Designing a nanobody against a VOC family protein

The surface this nanobody covers, on a VOC family protein from an Actinomycetota bacterium, is made mostly of loops. It includes an acidic stretch rich in aspartate, a hydrophobic patch around a tryptophan and a leucine, and accessible backbone near the end of the chain.

Target sequence: MIGRLDEVVIDCHDAGRLAEFWLGVLGGHVVRQSHEWVALYPPHGITVSFQVVPEPKSVKNRVHLDVDVDDLEDAIEATERLGATRIGEIRWDELGGFQVMADPEGNEFCLILGATPVA

Starting nanobody: QVQLQESGGGLVQAGGSLRLSCVASGREFIDAIVVWFRQAPGKERKFVAAIHNKSTSYAESVKGRFTISRDNAKNTVHLQMNSLKPEDTAVYYCHSIDKGGRLGYWGKGTQVTVSS

Here is the predicted structure of the unmutated complex.
């Protein structure tokens, strides 16, 4: 073991707007360190920070967040009201259900309802 | 040890109705996500309906015809199937998933055959 996971950093165009969206999804509180860097501290889980970069998103992300929810339909509607868009339909498999979403800057994430492996 | 048992399958004429039941033993369904899947011969297993608490979800092909419900007093989940079509012919499987917990459990399945 070299170290422990500290946070996820999302490169973006508008750190304030994207932090506001993710605050609505995850809860907790936001600390603005500059207009180029905003940290979100959820009540549970890892810190998510937003860093302004000049490059736009051009392809599908190869990393995405999974957001565990209590009700898929309610979560889809609530995140859409915050500025997300749905991608495709709800899918169900042996692990449960999920809906692929895009945040206001087009980053893919999943709303999930299902089992969590027990360590 | 958790065991799931489906019942209520059978042969029915098109336009008819069946009510499937899934009963769990060894634990309660109260916080479980319960999903009905079906598998026609030579086909992949496909989603039919899901229930968690009061929230329900349906495959497009069954919306308006099928209703999933839960009876916590009897530790049972039902699938009411109305206006049945030959394309609904399949083995129907009950699948139980503990939210935030262990991987799911499968029943042995119950055959539904809809004649034209």
């Amino acid at each position: 073991m070299i170290g422990r996971l500290d946070e996820v950093v999302i490169d973006c165009h508008d750190a304030g707007r994207l932090a506001e969206f993710w605050l609505g999804v995850l809860g907790g509180h936001v600390v603005r360190q500059s207009h180029e860097w905003v940290a979100l501290y959820p009540p549970h889980g890892i810190t998510v920070s937003f860093q302004v970069v000049p490059e736009p998103k051009s392809v599908k992300n190869r990393v995405h967040l999974d957001v565990d929810v209590d009700d898929l339909e309610d979560a889809i509607e609530a995140t859409e009201r915050l500025g997300a868009t749905r991608i495709g339909e709800i899918r169900w498999d042996e692990l449960g259900g999920f809906q692929v979403m895009a945040d206001p800057e087009g980053n893919e994430f999943c709303l999930i309802l299902g089992a969590t492996p027990v360590a | 040890q958790v065991q799931l048992q489906e019942s209520g399958g059978g042969l029915v004429q098109a336009g008819g109705s069946l009510r499937l039941s899934c009963v769990a033993s060894g634990r309660e369904f109260i916080d479980a996500i319960v999903v009905w899947f079906r598998q026609a011969p030579g086909k992949e297993r496909k989603f039919v309906a899901a229930i968690h608490n009061k929230s329900t979800s349906y495959a497009e092909s069954v919306k308006g015809r099928f209703t999933i419900s839960r009876d916590n007093a009897k530790n049972t989940v039902h699938l009411q199937m109305n206006s049945l079509k030959p394309e609904d012919t399949a083995v129907y499987y009950c699948h139980s998933i503990d939210k935030g917990g262990r991987l799911g459990y499968w029943g042995k399945g119950t055959q539904v055959t809809v004649s034209s």

All structures and binding outcomes here come from computed models of the complex, and none has been measured. Residues are numbered sequentially along each chain, without an antibody numbering scheme, and every mutation is in the binder.

At the start, binder Ile33, Val35, Phe47, Ala50 and Ser57 gather around target Trp92. Binder Lys99 forms salt bridges with target Asp68 and Asp70, while binder Gly100 and Gly101 make backbone hydrogen bonds to target Gly114 and Thr116. This design is our first running best.

1. How would Ile33Val+Asp98Ser+Arg102Ser change the interaction with the target? It is predicted to weaken it. Binder Ile33, in CDR1, rests against target Trp92, Leu113 and Gly114, while the CDR3 residues Asp98 and Arg102 only graze the target's tail. The mutant cannot be placed reliably, so its contacts are unknown. Valine is a carbon smaller and may fill the hydrophobic patch less well, but the mutations came together and we cannot single one out.

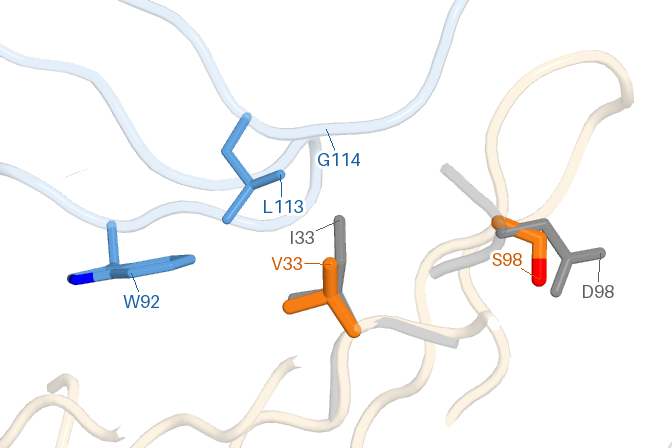
Ile33Val and Asp98Ser are laid onto the earlier pose, with old side chains gray, new ones orange, and target Trp92, Leu113 and Gly114 blue. In every panel, a dashed line is a polar contact in that particular model; a bond that most other predictions lack is treated as absent in the text.

2. Is Gly100Glu predicted to strengthen or weaken binding? Neither; predicted binding stays about the same. The CDR3 glycine bonds to the backbone of target Gly114, whereas glutamate finds no lasting partner. Binder Gly101 also loses its bond to target Thr116, and binder Lys99 its packing against target Asp70. The contacts do not explain why these losses cost so little. We keep the starting design.

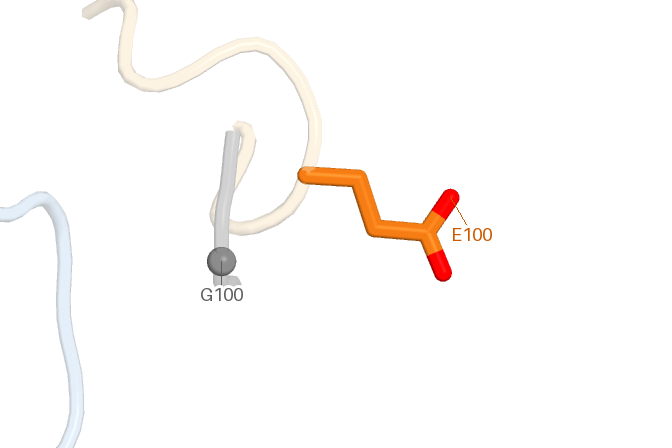
Gly100Glu is shown with the old binder laid onto the new pose and no target residue near enough to draw.

3. Would Asp98Ser be preferred over the running best? No; neither is predicted to bind better. This CDR3 aspartate brushes target Gly114 and Ala115, and serine brushes only Ala115. A side chain so loosely engaged can probably give up its charge with little consequence, and the running best stays as it is.

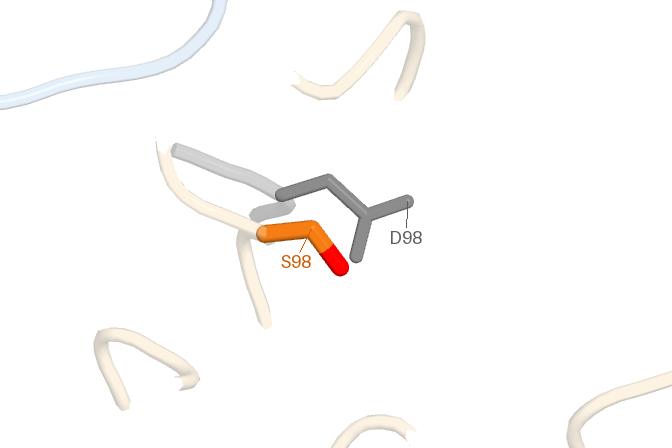
Asp98Ser is seen close up, with no target residue near enough to draw.

4. What would Ser57Tyr+Lys99Arg+Gly100Arg do to the interaction? It is predicted to strengthen it. In CDR2, Ser57 touches and hydrogen-bonds to target Trp92; tyrosine spreads across target Leu72, Ile90, Trp92 and Leu113 and bonds to the Leu72 backbone. In CDR3, Arg99 keeps lysine's salt bridges and adds hydrogen bonds to target Val69, Gly114 and Thr116. Binder Arg100 loses glycine's backbone bond and makes no stable contact. A broad ring plausibly suits the hydrophobic patch, and arginine's many hydrogen-bond donors the acids and carbonyls, though their shares of the gain are unknown. All three mutations go forward in the new running best.

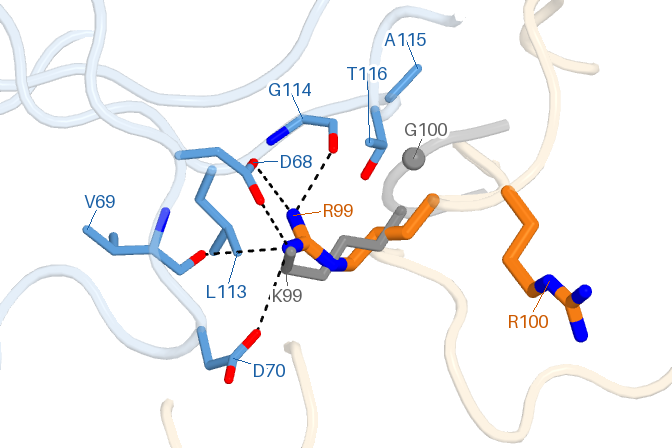
Lys99Arg and Gly100Arg appear with target Asp68, Val69, Asp70 and Leu113 through Thr116.

5. Should we expect Arg102Tyr to strengthen or weaken binding? Neither; computed binding is about level. The CDR3 arginine skims target Val118, while tyrosine settles against target Pro117. Meanwhile binder Arg99 loses its bond to the backbone of target Gly114, so a small gain and a small loss may cancel. The mutation is not kept.

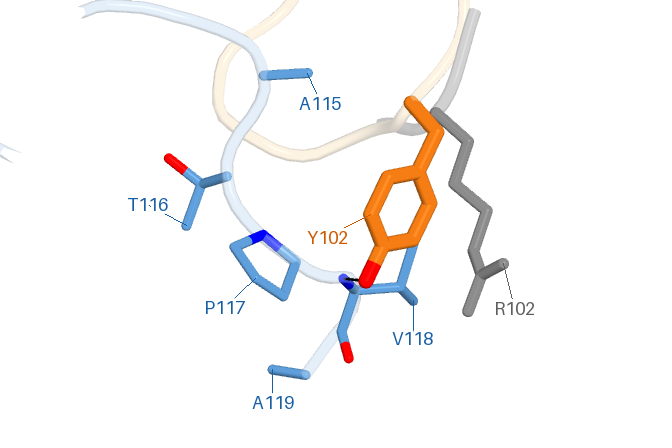
Arg102Tyr appears beside target Ala115 through Ala119.

6. Would Tyr57His engage the target better than the running best does? No, the running best is predicted to bind better. Histidine touches target Glu73 and Trp92 but gives up tyrosine's packing against target Leu72, Ile90 and Leu113, along with the backbone hydrogen bond. The smaller, more polar ring seems unable to span the patch.

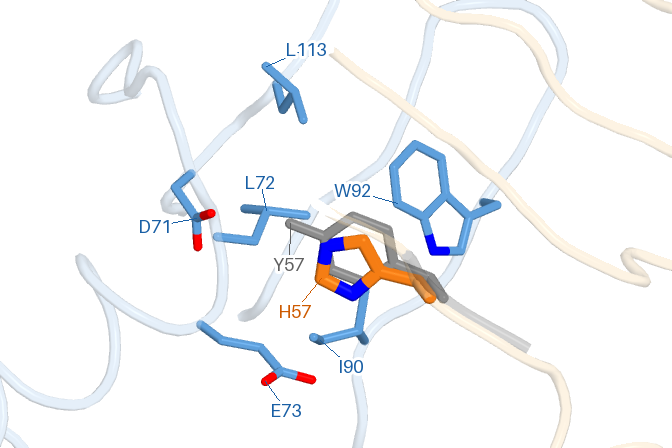
Tyr57His is shown among target Leu72, Glu73, Ile90, Trp92 and Leu113.

7. How would Ala50Asn+Lys54Arg+Ile97Leu alter the interaction? It is predicted to weaken it greatly. In CDR2, Ala50 lies against target Trp92 and Lys54 hardly reaches target Asp74; in CDR3, Ile97 meets target Leu95, Gly114 and Ala115. No trustworthy arrangement emerges for the mutant. A larger, polar asparagine might crowd the tryptophan, or leucine's different branching might fit poorly, but neither idea is tested alone.

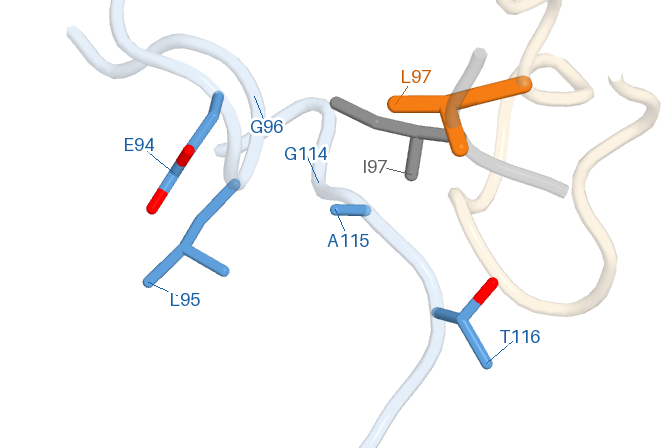
Ile97Leu is shown with target Glu94 through Gly96 and Gly114 through Thr116.

8. Is His52Asp+Arg99Leu+Gly101Leu predicted to strengthen or weaken binding? It is predicted to weaken it. In CDR2, His52 bonds to the backbone of target Asp70; aspartate bonds to that of target Leu72 instead, but brings its negative charge close to target Asp71. Binder Leu99 touches target Leu113 and Gly114 without arginine's salt bridges or hydrogen bonds, and binder Leu101 loses glycine's faint contacts. New salt bridges, from binder Lys54 to target Asp74 and binder Arg102 to target Asp68, apparently fail to make up for a poorer match to the acidic stretch.

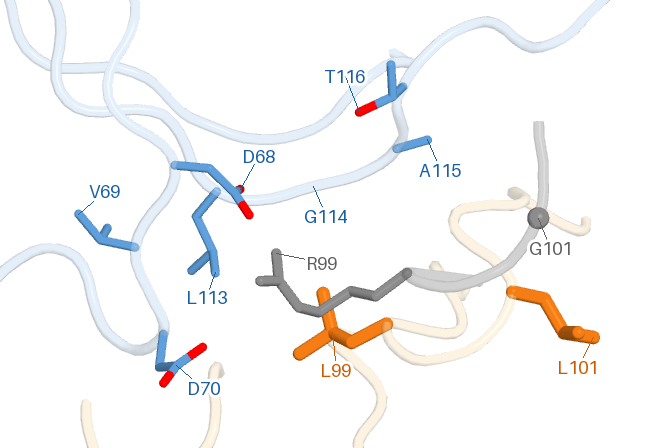
Arg99Leu and Gly101Leu appear with target Asp68, Asp70 and Leu113 through Thr116.

9. Would Ile33Trp+Arg99Lys be preferred over the running best? No, the running best is predicted to bind far better. Binder Ile33 sits against target Leu113 and Gly114, and binder Arg99 links the acidic stretch to the tail, but the mutant's placement is too uncertain to read contacts from. Since lysine was compatible with the starting interface, suspicion falls on the bulk of tryptophan, although this pair cannot prove it.

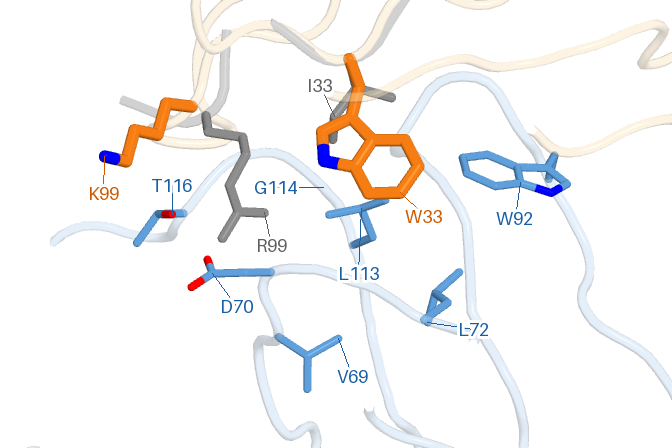
Arg99Lys and Ile33Trp are laid onto the earlier pose near target Asp70, Trp92, Leu113 and Gly114.

10. How would His52Tyr change the interaction? In the models, it would strengthen it. This CDR2 histidine hydrogen-bonds to the backbone of target Asp70 and touches target Leu113. Tyrosine drops the bond and lies against both residues, which suggests that covering this surface with a larger ring is worth more than that polar contact. His52Tyr joins the running best.

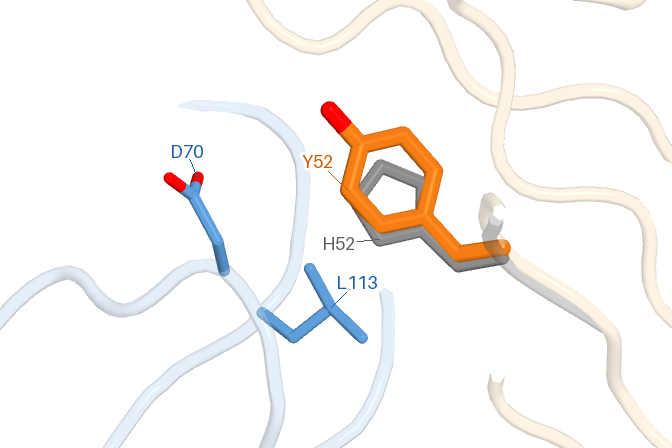
His52Tyr is shown beside target Asp70 and Leu113.

11. Is Ile33Glu expected to strengthen or weaken binding? It is expected to weaken it sharply. In the running best, binder Ile33 contacts target Trp92, Leu113 and Gly114; with glutamate, no dependable complex is found. Here the mutation stands alone, and the likely reason is the cost of burying a charge among neighbours that offer no opposite charge.

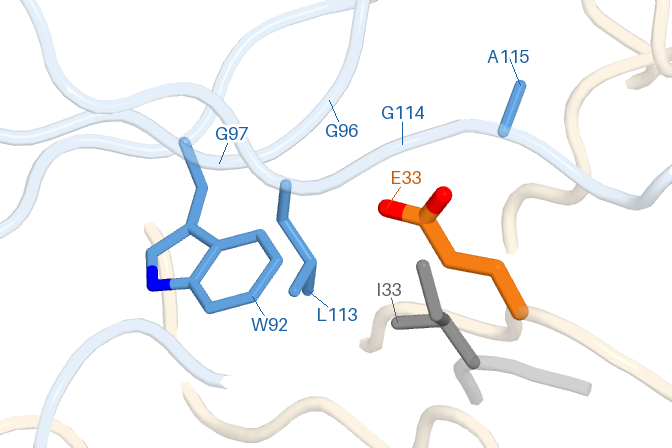
Ile33Glu is shown with target residues including Trp92, Leu113 and Gly114.

12. Would Tyr57Met+Gly101Leu+Arg102Tyr be favored over the running best? No, its predicted binding is much weaker. Binder Met57 still touches target Leu72 and Trp92, but loses target Glu73, Ile90 and Leu113 and the backbone hydrogen bond. In CDR3, where the old residues only skim the tail, Leu101 has no regular partner and Tyr102 lies along target Ala115, Thr116 and Pro117. That extra contact seems a poor trade for coverage of the hydrophobic patch.

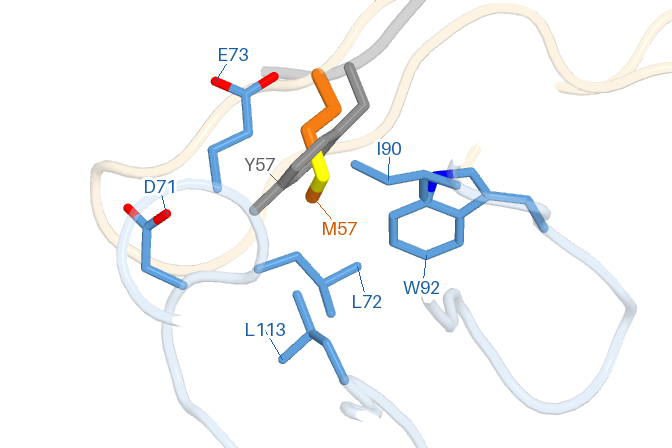
Tyr57Met, from the triple mutant, appears with target Leu72, Glu73, Ile90, Trp92 and Leu113.

13. What would Tyr57Met do to the interaction on its own? It is predicted to weaken it. Methionine reaches target Leu72, Glu73 and Trp92, and binder Ser55 gains packing against target Asp71, but target Ile90, Leu113 and the backbone bond are lost, as they were with histidine. Hydrophobic character alone appears insufficient here. The drop is smaller than in the previous mutant, implying that the CDR3 pair added to the damage there.

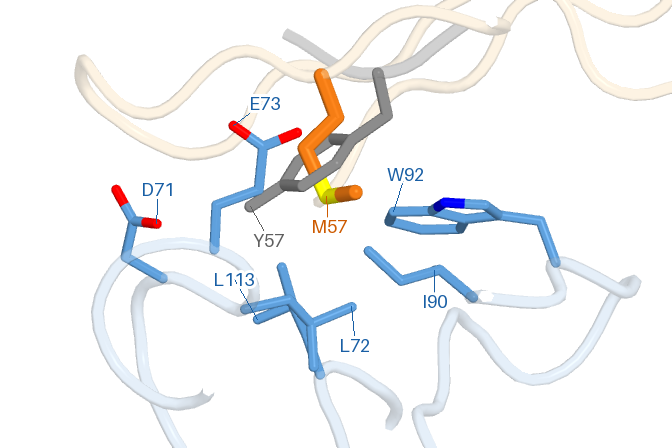
Tyr57Met is shown with target Asp71 through Glu73, Ile90, Trp92 and Leu113.

14. Is Ala50Val+Tyr57Asp+Arg99Ser predicted to strengthen or weaken binding? It is predicted to weaken it severely. Binder Ala50 and Tyr57 both lean on target Trp92, and binder Arg99 pairs with target Asp68 and Asp70. The mutant has no reliable docked position. Crowding by valine, an acid in place of the ring, and the loss of positive charge could each contribute.

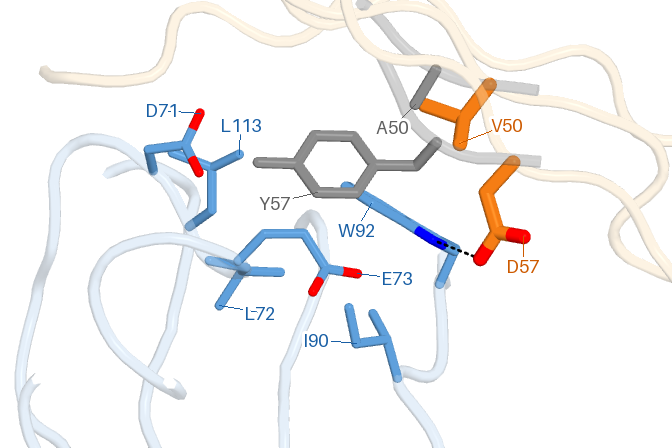
Tyr57Asp and Ala50Val appear with target Asp71, Leu72, Ile90, Trp92 and Leu113.

15. Would Gly101Leu+Arg102Gly be preferred over the running best? Yes, it is predicted to bind better. Binder Leu101 gives up glycine's slight touch on target Ala115 and Thr116, and binder Gly102 grazes Ala115 much as arginine does. Binder Ile33 and Ile97 even lose contact with target Trp92 and Ala115, respectively. The contacts do not explain this gain, though a change in the shape of CDR3 is possible. Both mutations are carried forward.

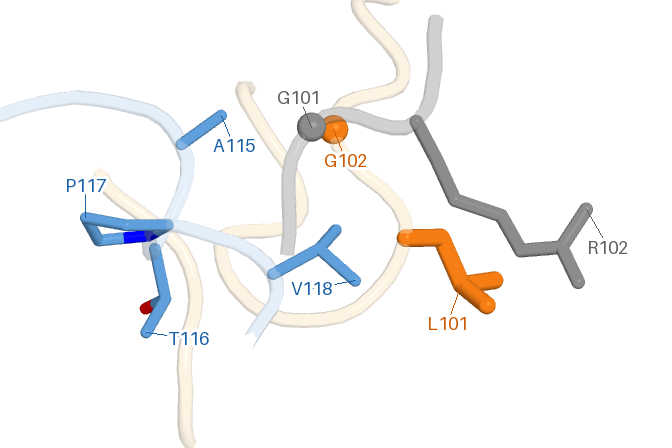
Arg102Gly and Gly101Leu are shown beside target Ala115 through Val118.

16. How would Ile33Lys+Thr56Ala+Gly102Tyr change the interaction? It is expected to weaken it greatly. Binder Ile33 nestles against target Leu113 and Gly114, whereas Thr56 in CDR2 has no consistent contact and Gly102 in CDR3 very little. The models cannot settle where this mutant sits. A charge at binder position 33 is a plausible cause, given the glutamate result, but the other mutations may share the blame.

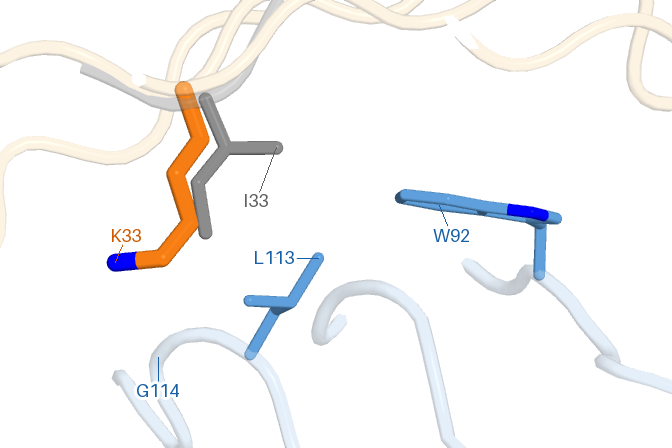
Ile33Lys is shown with target Trp92, Leu113 and Gly114.

17. Is Arg99Leu by itself predicted to strengthen or weaken binding? It is predicted to weaken it by a wide margin. Leucine rests on target Gly114 and Ala115, forfeiting the salt bridges to target Asp68 and Asp70 and the hydrogen bonds to target Val69, Gly114 and Thr116. Binder Val35, Tyr52 and Tyr57 also lose some packing, although Tyr57 gains a bond to target Asp71. The loss was milder in mutant 8, perhaps because binder Arg102 could then pair with target Asp68, which the present glycine cannot do.

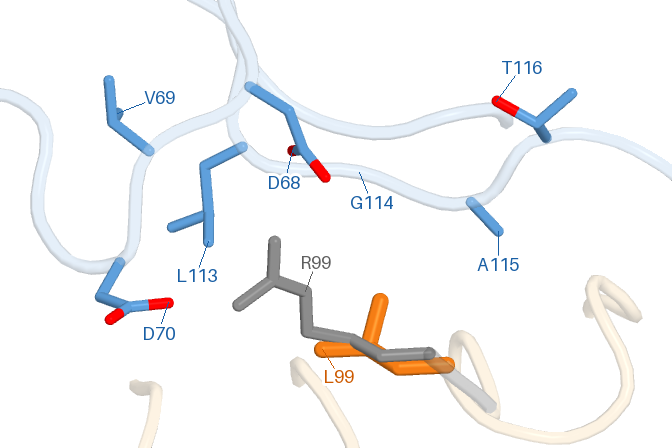
Arg99Leu appears with target Asp68, Val69, Asp70 and Leu113 through Thr116.

The best design overall is mutant 15, which carries Ser57Tyr+Lys99Arg+Gly100Arg, then His52Tyr, then Gly101Leu+Arg102Gly. It is predicted to bind far better than the starting nanobody, and its interface is modelled with confidence.

Final nanobody: QVQLQESGGGLVQAGGSLRLSCVASGREFIDAIVVWFRQAPGKERKFVAAIYNKSTYYAESVKGRFTISRDNAKNTVHLQMNSLKPEDTAVYYCHSIDRRLGLGYWGKGTQVTVSS

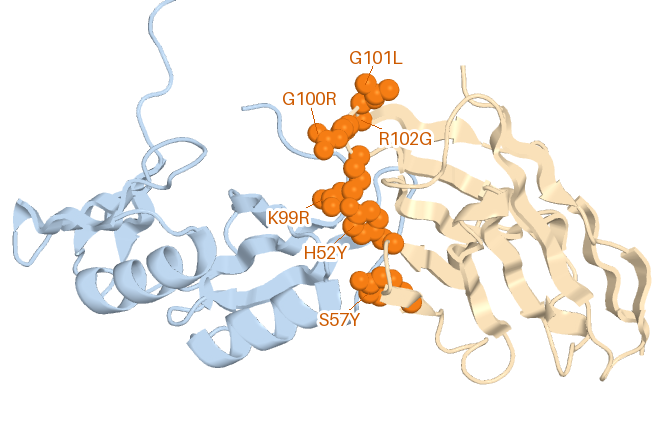
The whole final complex shows the target in pale blue and the binder in pale orange, with side chains that differ from the start as orange spheres.

So what does this target want from a binder? The predictions favor hydrophobic cover over target Trp92 and Leu113, together with a positive charge facing target Asp68 and Asp70. In the binder, that means tyrosine at 57, whose ring spans the patch while it bonds to backbone, tyrosine at 52, isoleucine at 33 and arginine at 99. Binder Val35, Phe37, Phe47 and Ala50 complete the cover of the tryptophan, while binder Ser55 meets target Asp71, and binder His95, Ile97 and Trp106 meet target Glu94 or Leu95, though none of these is tested alone.

The models are more tolerant at binder positions 98, 100 and 102, and they favor Leu101 with Gly102 for reasons that remain unclear. They argue against a charge at 33, and possibly a change of size there, against histidine or methionine at 57, and against trading the basic side chain at 99 for a hydrophobic one.